Q: The target is a cupin from Actinomycetes, or possibly one domain of it: MNVQKITTADGSWTAVGDRRIYVNDLIDAASWPDAKMTVGFARLDKGESMDISFPYDEVLIVTKGSYTVRTVGGETLTAGPGEAIYLPGGTSNASWAEEDTEMVYVANPPEVYAEHVAASAGA

The starting minibinder is: NKEEKIKEIIEIIEKLIRELIEVIKEMKESGGDEEANKKFERKIRALMKKIIYAILALIRVLKQ

Co-folded model of the target and the binder:
């Protein structure tokens, strides 16, 4: 497969449940069976929050706004544009956006990501 | 085990298909304004993506 460029204008945006959190998977198990990671874009409206407990590893790279994670150990980490947060698989965290926020995410492995998304509740 | 995993994935697919059918029915019955239709369309796209991902998971288990 050839080198790919992805942009926020590509693909298709979907909501995460009933939240004002939107994701756009551009490289994933469906579009690229041999890919080693899932890559996409996220948007969170100001004030949105989500508890995150993923069975896959994920890097979140903030491109606009701010994104905050509180770990189970109580540490609070905030990333602004140009900064990243690494979420090891199997950790449980709270997260929220105090501003309108955009991020790139990279997740591994893609098949674990896809299975988790498929099993997640629609609400 | 493999058989339990297959059953689990099939149940996820069945649930997602039922949800998709219900959302499409609600959209048609709403007679909806533009905002309501955009909301339904986003739900439908999310459900279709989940169904595709579940089918891929099933194929992976069946190949093992």
């Amino acid at each position: 497969m050839n080198v790919q460029k992805i942009t926020t204008a590509d693909g298709s945006w979907t909501a995460v449940g009933d939240r004002r959190i939107y994701v756009n998977d551009l490289i994933d198990a469906a579009s690229w069976p041999d890919a080693k990671m899932t890559v996409g874009f996220a948007r969170l409206d100001k004030g949105e929050s989500m508890d995150i407990s993923f069975p896959y590893d994920e890097v979140l790279i903030v491109t606009k706004g701010s994104y905050t994670v509180r770990t189970v150990g109580g540490e609070t980490l905030t990333a602004g544009p140009g900064e990243a947060i690494y979420l090891p698989g199997g950790t449980s965290n709270a997260s929220w956006a105090e501003e309108d926020t955009e991020m790139v995410y990279v997740a591994n492995p893609p098949e674990v990501y896809a299975e988790h998304v498929a099993a997640s509740a629609g609400a | 085990n493999k058989e339990e995993k297959i059953k689990e994935i099939i149940e996820i697919i069945e649930k997602l298909i039922r949800e998709l059918i219900e959302v499409i029915k609600e959209m048609k019955e709403s007679g909806g304004d533009e905002e309501a239709n955009k909301k339904f369309e986003r739900k439908i796209r999310a459900l279709m993506k989940k169904i595709i991902y579940a089918i891929l998971a099933l194929i992976r288990v069946l190949k093992q």

All structures and binding effects here are predictions from modelled interfaces, not measurements.

In the binder's first helix, Lys5 forms a salt bridge with target Glu115, and in its second, Leu56 rests against target Ala29 and Ala30. Is K5Y/L56F predicted to be a better binder, a worse one or equivalent?

A: A worse one. Tyr5 lies against target Glu115 and hydrogen-bonds to it, while Phe56 touches only Ala30. Losing the charge pair may be the cost, though the two mutations are not separated.

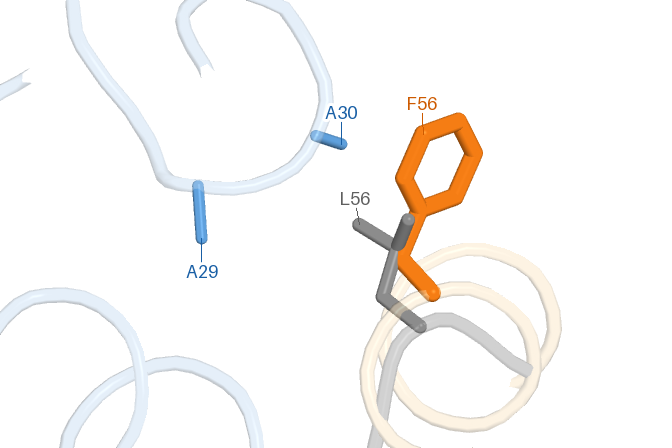
L56F beside target Ala29 and Ala30, with the old side chain gray, the new one orange and target residues blue. Throughout, dashed lines are the polar contacts of just the one model drawn; only those that persist from model to model count as bonds in the text.

Q: Binder Lys50, in the second helix, lies across target Val117 and Ala118 and hydrogen-bonds to the Ser120 backbone. Is K50P, together with L56F, predicted to strengthen or weaken binding?

A: To weaken it. Pro50 meets target Ala121 instead, and Phe56 again touches only Ala30. Binder Arg45 and Lys49 lose hydrogen bonds to target Trp13 and Thr14. Proline cannot donate a hydrogen bond and may distort the helix.

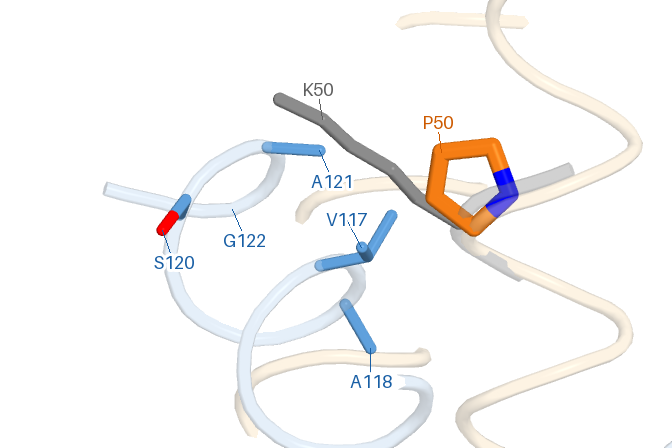
K50P near target Val117, Ala118 and Ser120.

Q: How does K5Y/K50E affect the modelled bound state, given that these binder lysines contact target Glu115 and the stretch from Val117 to Ser120?

A: It is strongly destabilised, and no reliable pose emerges. Removing two positive charges and adding a negative one plausibly suits this acidic surface poorly.

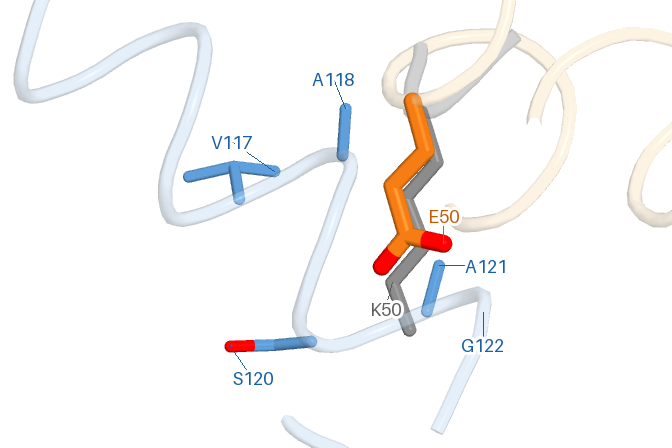
K50E near target Val117, Ala118 and Ser120.

Q: Binder Ala46 sits against target Thr14, and binder Lys5 pairs with target Glu115. Is the target expected to be bound less tightly after K5R/A46E?

A: Yes, much less tightly, with no dependable placement of the binder. Arginine preserves the charge, so the bulkier, acidic Glu46 is the likelier cause, though that is an inference.

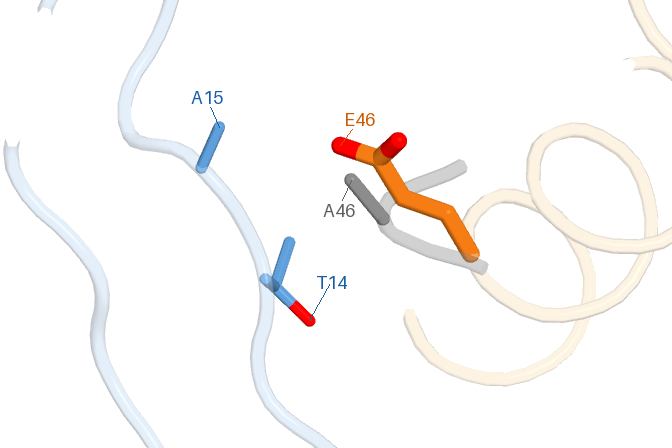
A46E beside target Thr14 and Ala15.

Q: Binder Tyr53 hydrogen-bonds to target Asp25 and Asp28 and nestles against Ala114 and Val117. Binder Arg60 touches target Glu111. Is Y53F/R60M likely to hurt the interaction?

A: Yes, the prediction is far worse, and the pose is uncertain. Phenylalanine lacks the hydroxyl that can bond to the aspartates, and methionine lacks a charge to complement the glutamate. Either loss could matter.

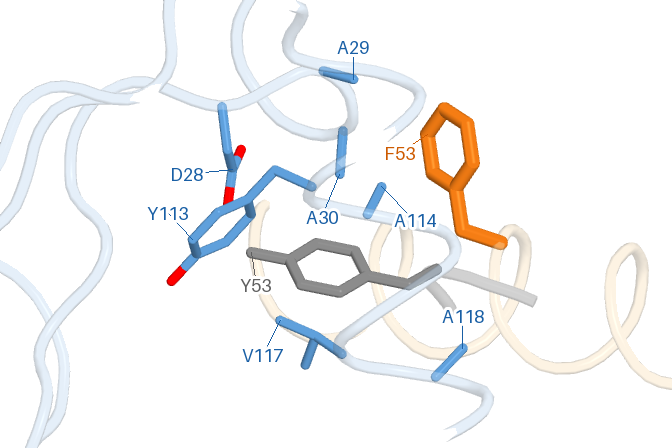
Y53F among target Asp28, Ala114 and Val117.

Q: Binder Ile52 only grazes target Ala30, while binder Leu56 rests on Ala29 and Ala30. Is I52K/L56F predicted to be better, worse or equivalent?

A: Better, and it becomes the parent. Lys52 forms a salt bridge with target Asp28 and leans on Ala30. Phe56 spans target Ala29, Ala30, Glu111 and Ala114, and binder Tyr53 gains contact with target Ala30 and Tyr113. The added charge pair and broader packing probably help, though neither mutation appears alone.

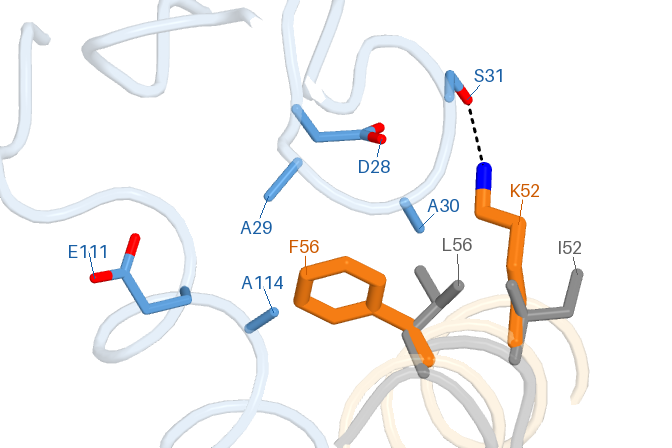
I52K/L56F near target Asp28, Ala29, Ala30, Glu111 and Ala114.

Q: Binder Arg42 lies against target Tyr22, and binder Arg45 hydrogen-bonds to the backbone of target Trp13. Should R42Q/R45K strengthen or weaken binding?

A: Neither; predicted binding stays about the same, and the parent is kept. Gln42 hydrogen-bonds to the backbone of target Trp13 and Ala15, while Lys45 only brushes Ser12 through Thr14. The new bonds may offset the lost contacts.

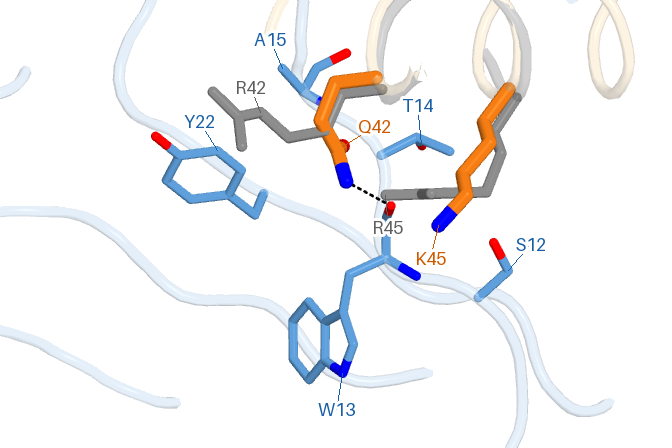
R42Q/R45K near target Trp13, Ala15 and Tyr22.

Q: Binder Ala46 touches target Thr14. In this parent, Lys50 contacts target Val117, Ala118, Ser120 and also Ala123. What does A46G/K50L do to the modelled bound state?

A: It destabilises it greatly. Gly46 scarcely reaches target Thr14, and Leu50 shifts to Ala121. Binder Arg45 and Tyr53 lose hydrogen bonds to target Trp13 and Asp28. Leucine cannot replace lysine's bond to the target backbone, which may unsettle the wider interface.

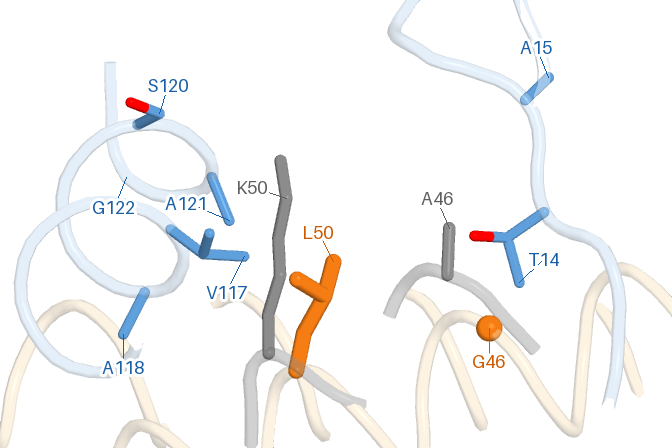
A46G/K50L near target Thr14, Val117 and Ala121.

Q: Binder Ala54 just skims target Ala118, and binder Phe56 covers target Ala29, Ala30, Glu111 and Ala114. Is binding predicted to be looser after A54I/F56N?

A: Yes, far looser, and no convincing pose is found. Small, polar asparagine probably covers that alanine-rich patch poorly, and isoleucine may crowd the target's helix.

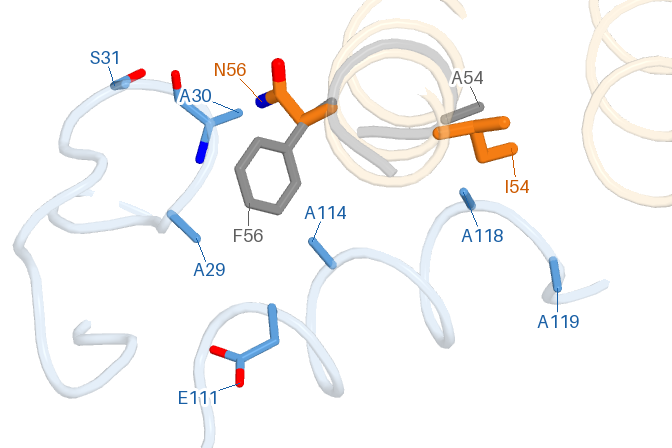
A54I/F56N, laid onto the parent's pose, near target Ala30, Ala114 and Ala118.

Q: Binder Lys43 makes only glancing contact with target Asp18, while binder Lys50 holds the stretch from Val117 to Ala123. Is K43E/K50I likely to hurt?

A: Yes, predicted binding falls sharply. Glu43 has no lasting target contact, and Ile50 moves to target Ala121. Binder Arg45 and Lys49 lose their bonds to target Trp13 and Thr14. The resemblance to Pro50 and Leu50 suggests that nonpolar contact alone is insufficient here.

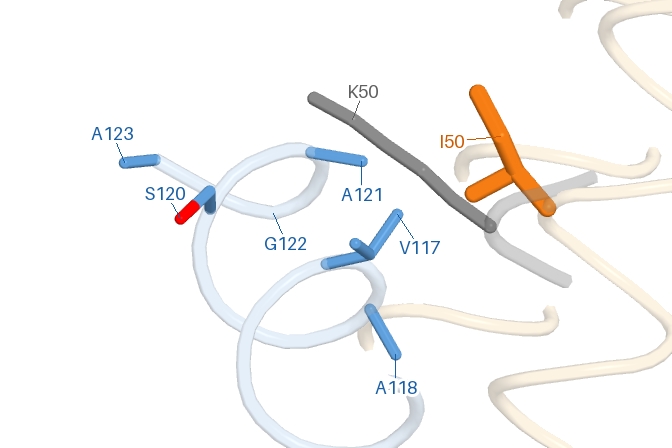
K50I near target Val117, Ser120 and Ala121.

Q: With binder Ala46 against target Thr14 and binder Lys50 bonded to the target's Ser120 backbone, is A46I/K50R predicted to be better, worse or equivalent?

A: Worse. Arg50 keeps contact with target Val117 and Ala118 and bonds to the backbone of both Ala118 and Ser120, while Ile46 meets Ala15 instead of Thr14. Since arginine retains much of lysine's role, bulk at position 46 may be the problem.

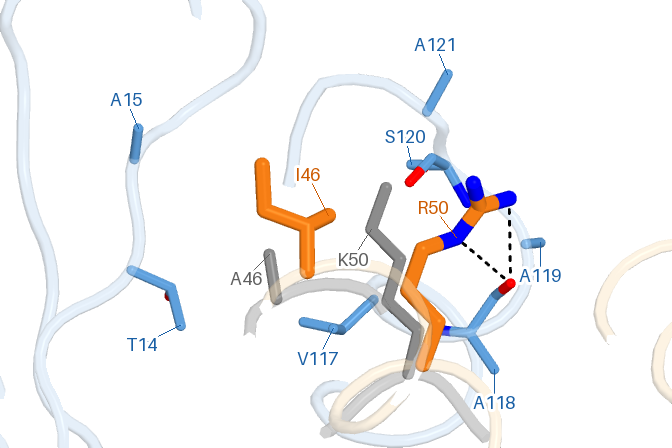
A46I/K50R near target Thr14, Ala15, Ala118 and Ser120.

Q: Binder Tyr53 bridges the target's Asp25 and Asp28 to its helix around Ala114, and binder Lys50 lies across target Val117 and Ala118. Is K50E/Y53L expected to strengthen or weaken binding?

A: To weaken it severely, leaving no trustworthy pose. Leucine offers neither ring nor hydroxyl, and glutamate reverses a charge, so two anchors probably go together.

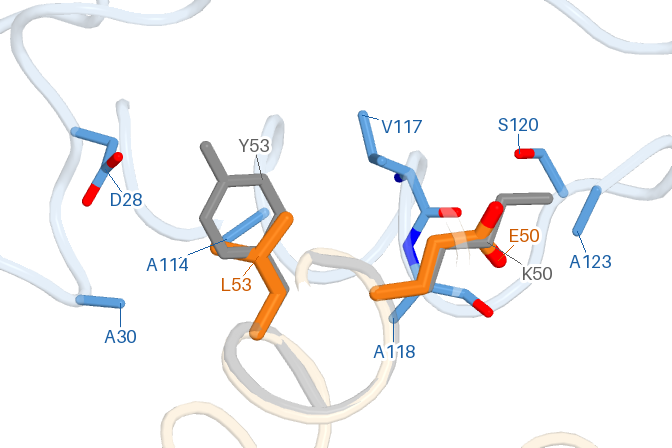
K50E/Y53L, laid onto the parent's pose, near target Asp28, Ala114 and Val117.

Q: Binder Lys49 hydrogen-bonds to target Thr14 and forms a salt bridge with Asp25, which binder Tyr53 also bonds to. How does K49T/Y53R affect the modelled bound state?

A: It is heavily destabilised, and the binder's position is unresolved. Threonine is probably too short to reach target Asp25. Arginine could pair with an aspartate but may not reproduce tyrosine's packing.

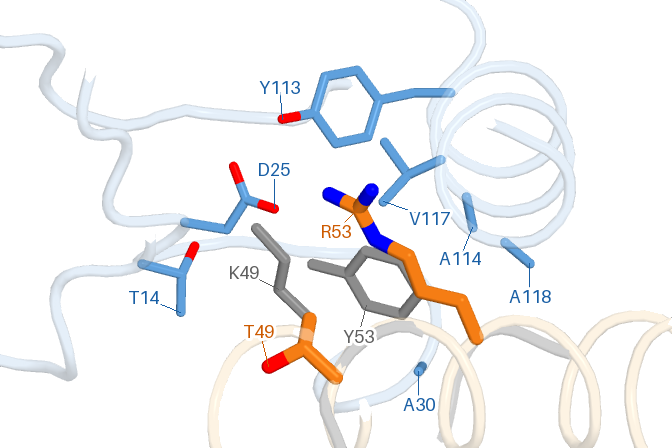
K49T/Y53R, laid onto the parent's pose, near target Thr14, Asp25 and Ala114.

Q: Binder Lys52 pairs with target Asp28, and binder Phe56 reaches from target Ala29 across to Ala114. Is the target expected to be held less tightly after K52R/F56L?

A: Yes, less tightly. Arg52 lacks the salt bridge and only grazes target Ala30, while Leu56 touches just Ala29. Binder Arg60 also loses a salt bridge with target Glu111. Even within a chemical class, side-chain shape seems to matter here.

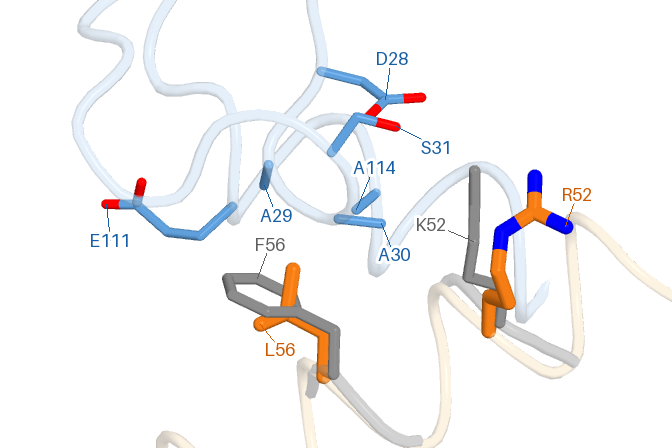
K52R/F56L near target Asp28, Ala29, Ala30 and Glu111.

Q: Binder Lys50 bonds to the backbone of target Ser120, and binder Phe56 sits between target Ala30 and Glu111. Is K50E/F56Y likely to hurt the interaction?

A: Yes, it is predicted to hurt badly, with no reliable pose. Every variant so far with Glu50 behaves this way, so little can be inferred about tyrosine at position 56.

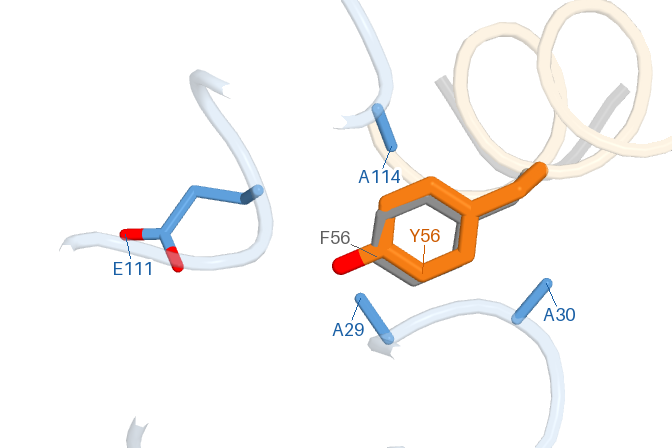
F56Y near target Ala29, Ala30, Glu111 and Ala114.

Q: K50E/F56V replaces the same two binder residues, which rest on target Val117 and Ala30, among others. Is the prediction better, worse or equivalent?

A: Far worse, again without a settled pose. Valine would cover less surface than phenylalanine, but the recurring charge reversal at position 50 may be explanation enough.

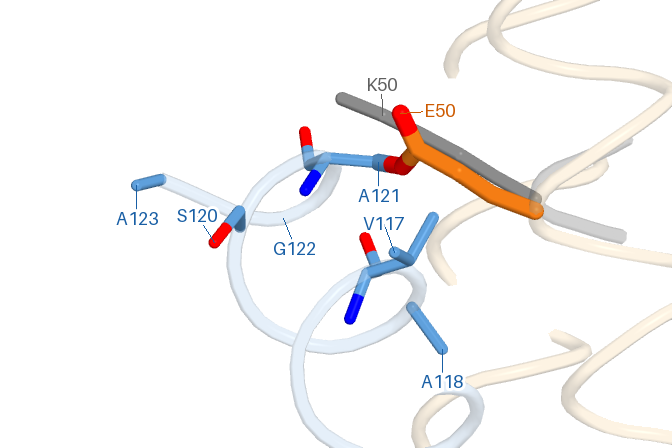
K50E near target Val117, Ser120 and Ala123.

Q: Binder Glu41, in the second helix, has no persistent target contact, and binder Ala46 rests on target Thr14. Is E41K/A46G predicted to strengthen or weaken binding?

A: To strengthen it, making this the new parent. Lys41 also makes no steady contact, and Gly46 only brushes target Thr14, which binder Arg42 now lies against. The contacts explain little. Added positive charge may suit the acidic target, or glycine may allow a closer fit. The result also points to Leu50 as the main liability in A46G/K50L.

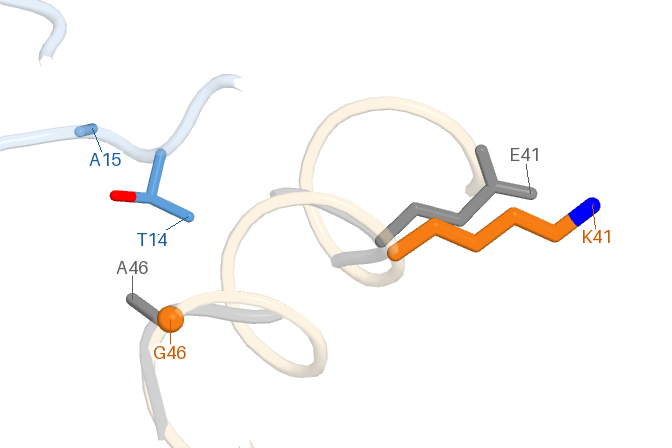
E41K/A46G, with target Thr14 and Ala15.

Q: Binder Arg42 now touches target Thr14 and Tyr22, and binder Lys50 still contacts target Val117, Ala118, Ser120 and Ala123. What does R42Q/K50P do to the modelled bound state?

A: It destabilises it, so the parent stays. Gln42 makes no steady contact, and Pro50 moves to target Ala121. Binder Arg45 and Lys49 lose their bonds to target Trp13 and Thr14, as in the earlier proline variant, which suggests Pro50 is largely responsible.

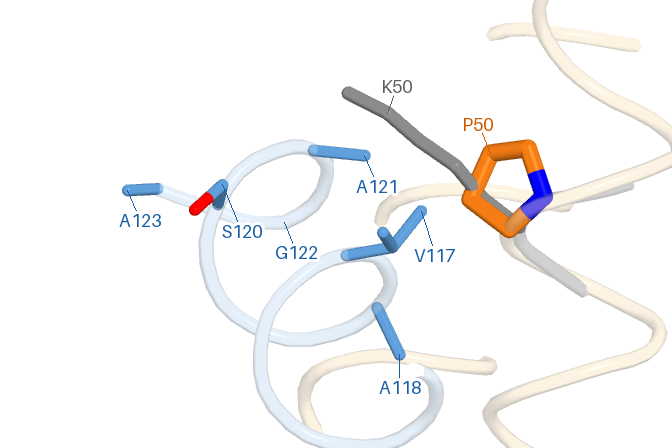
K50P near target Val117, Ser120 and Ala121.

Q: Which design comes out best overall?

A: The one carrying E41K/A46G/I52K/L56F, which has a confidently modelled interface and is predicted to bind far better than the starting design: NKEEKIKEIIEIIEKLIRELIEVIKEMKESGGDEEANKKFKRKIRGLMKKIKYAIFALIRVLKQ

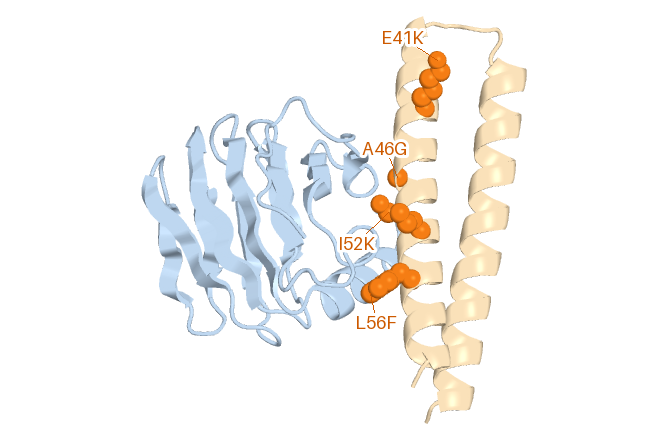
The final complex, with the target pale blue, the binder pale orange and the mutated side chains as orange spheres.

Q: What does this target want from a binder?

A: The predictions favor a positively charged helical face with two aromatic anchors. Binder Lys49, Lys52 and Arg60 pair with target Asp25, Asp28 and Glu111, while Lys5 reaches Glu115 from the other helix. Tyr53 combines hydrogen bonds to both aspartates with packing on the target's helix, and Phe56 covers the neighbouring alanine-rich patch. Position 50 appears to want lysine's long chain against target Val117 and Ala118 and its hydrogen bond to the Ser120 backbone. Position 46 seems best kept small, while positions 42 and 45 tolerate some polar replacements.

The predictions disfavor glutamate, proline or aliphatic residues at position 50, bulk at 46, replacing Tyr53 and shrinking Phe56. Because every variant carries two mutations, these preferences for single positions remain inferences.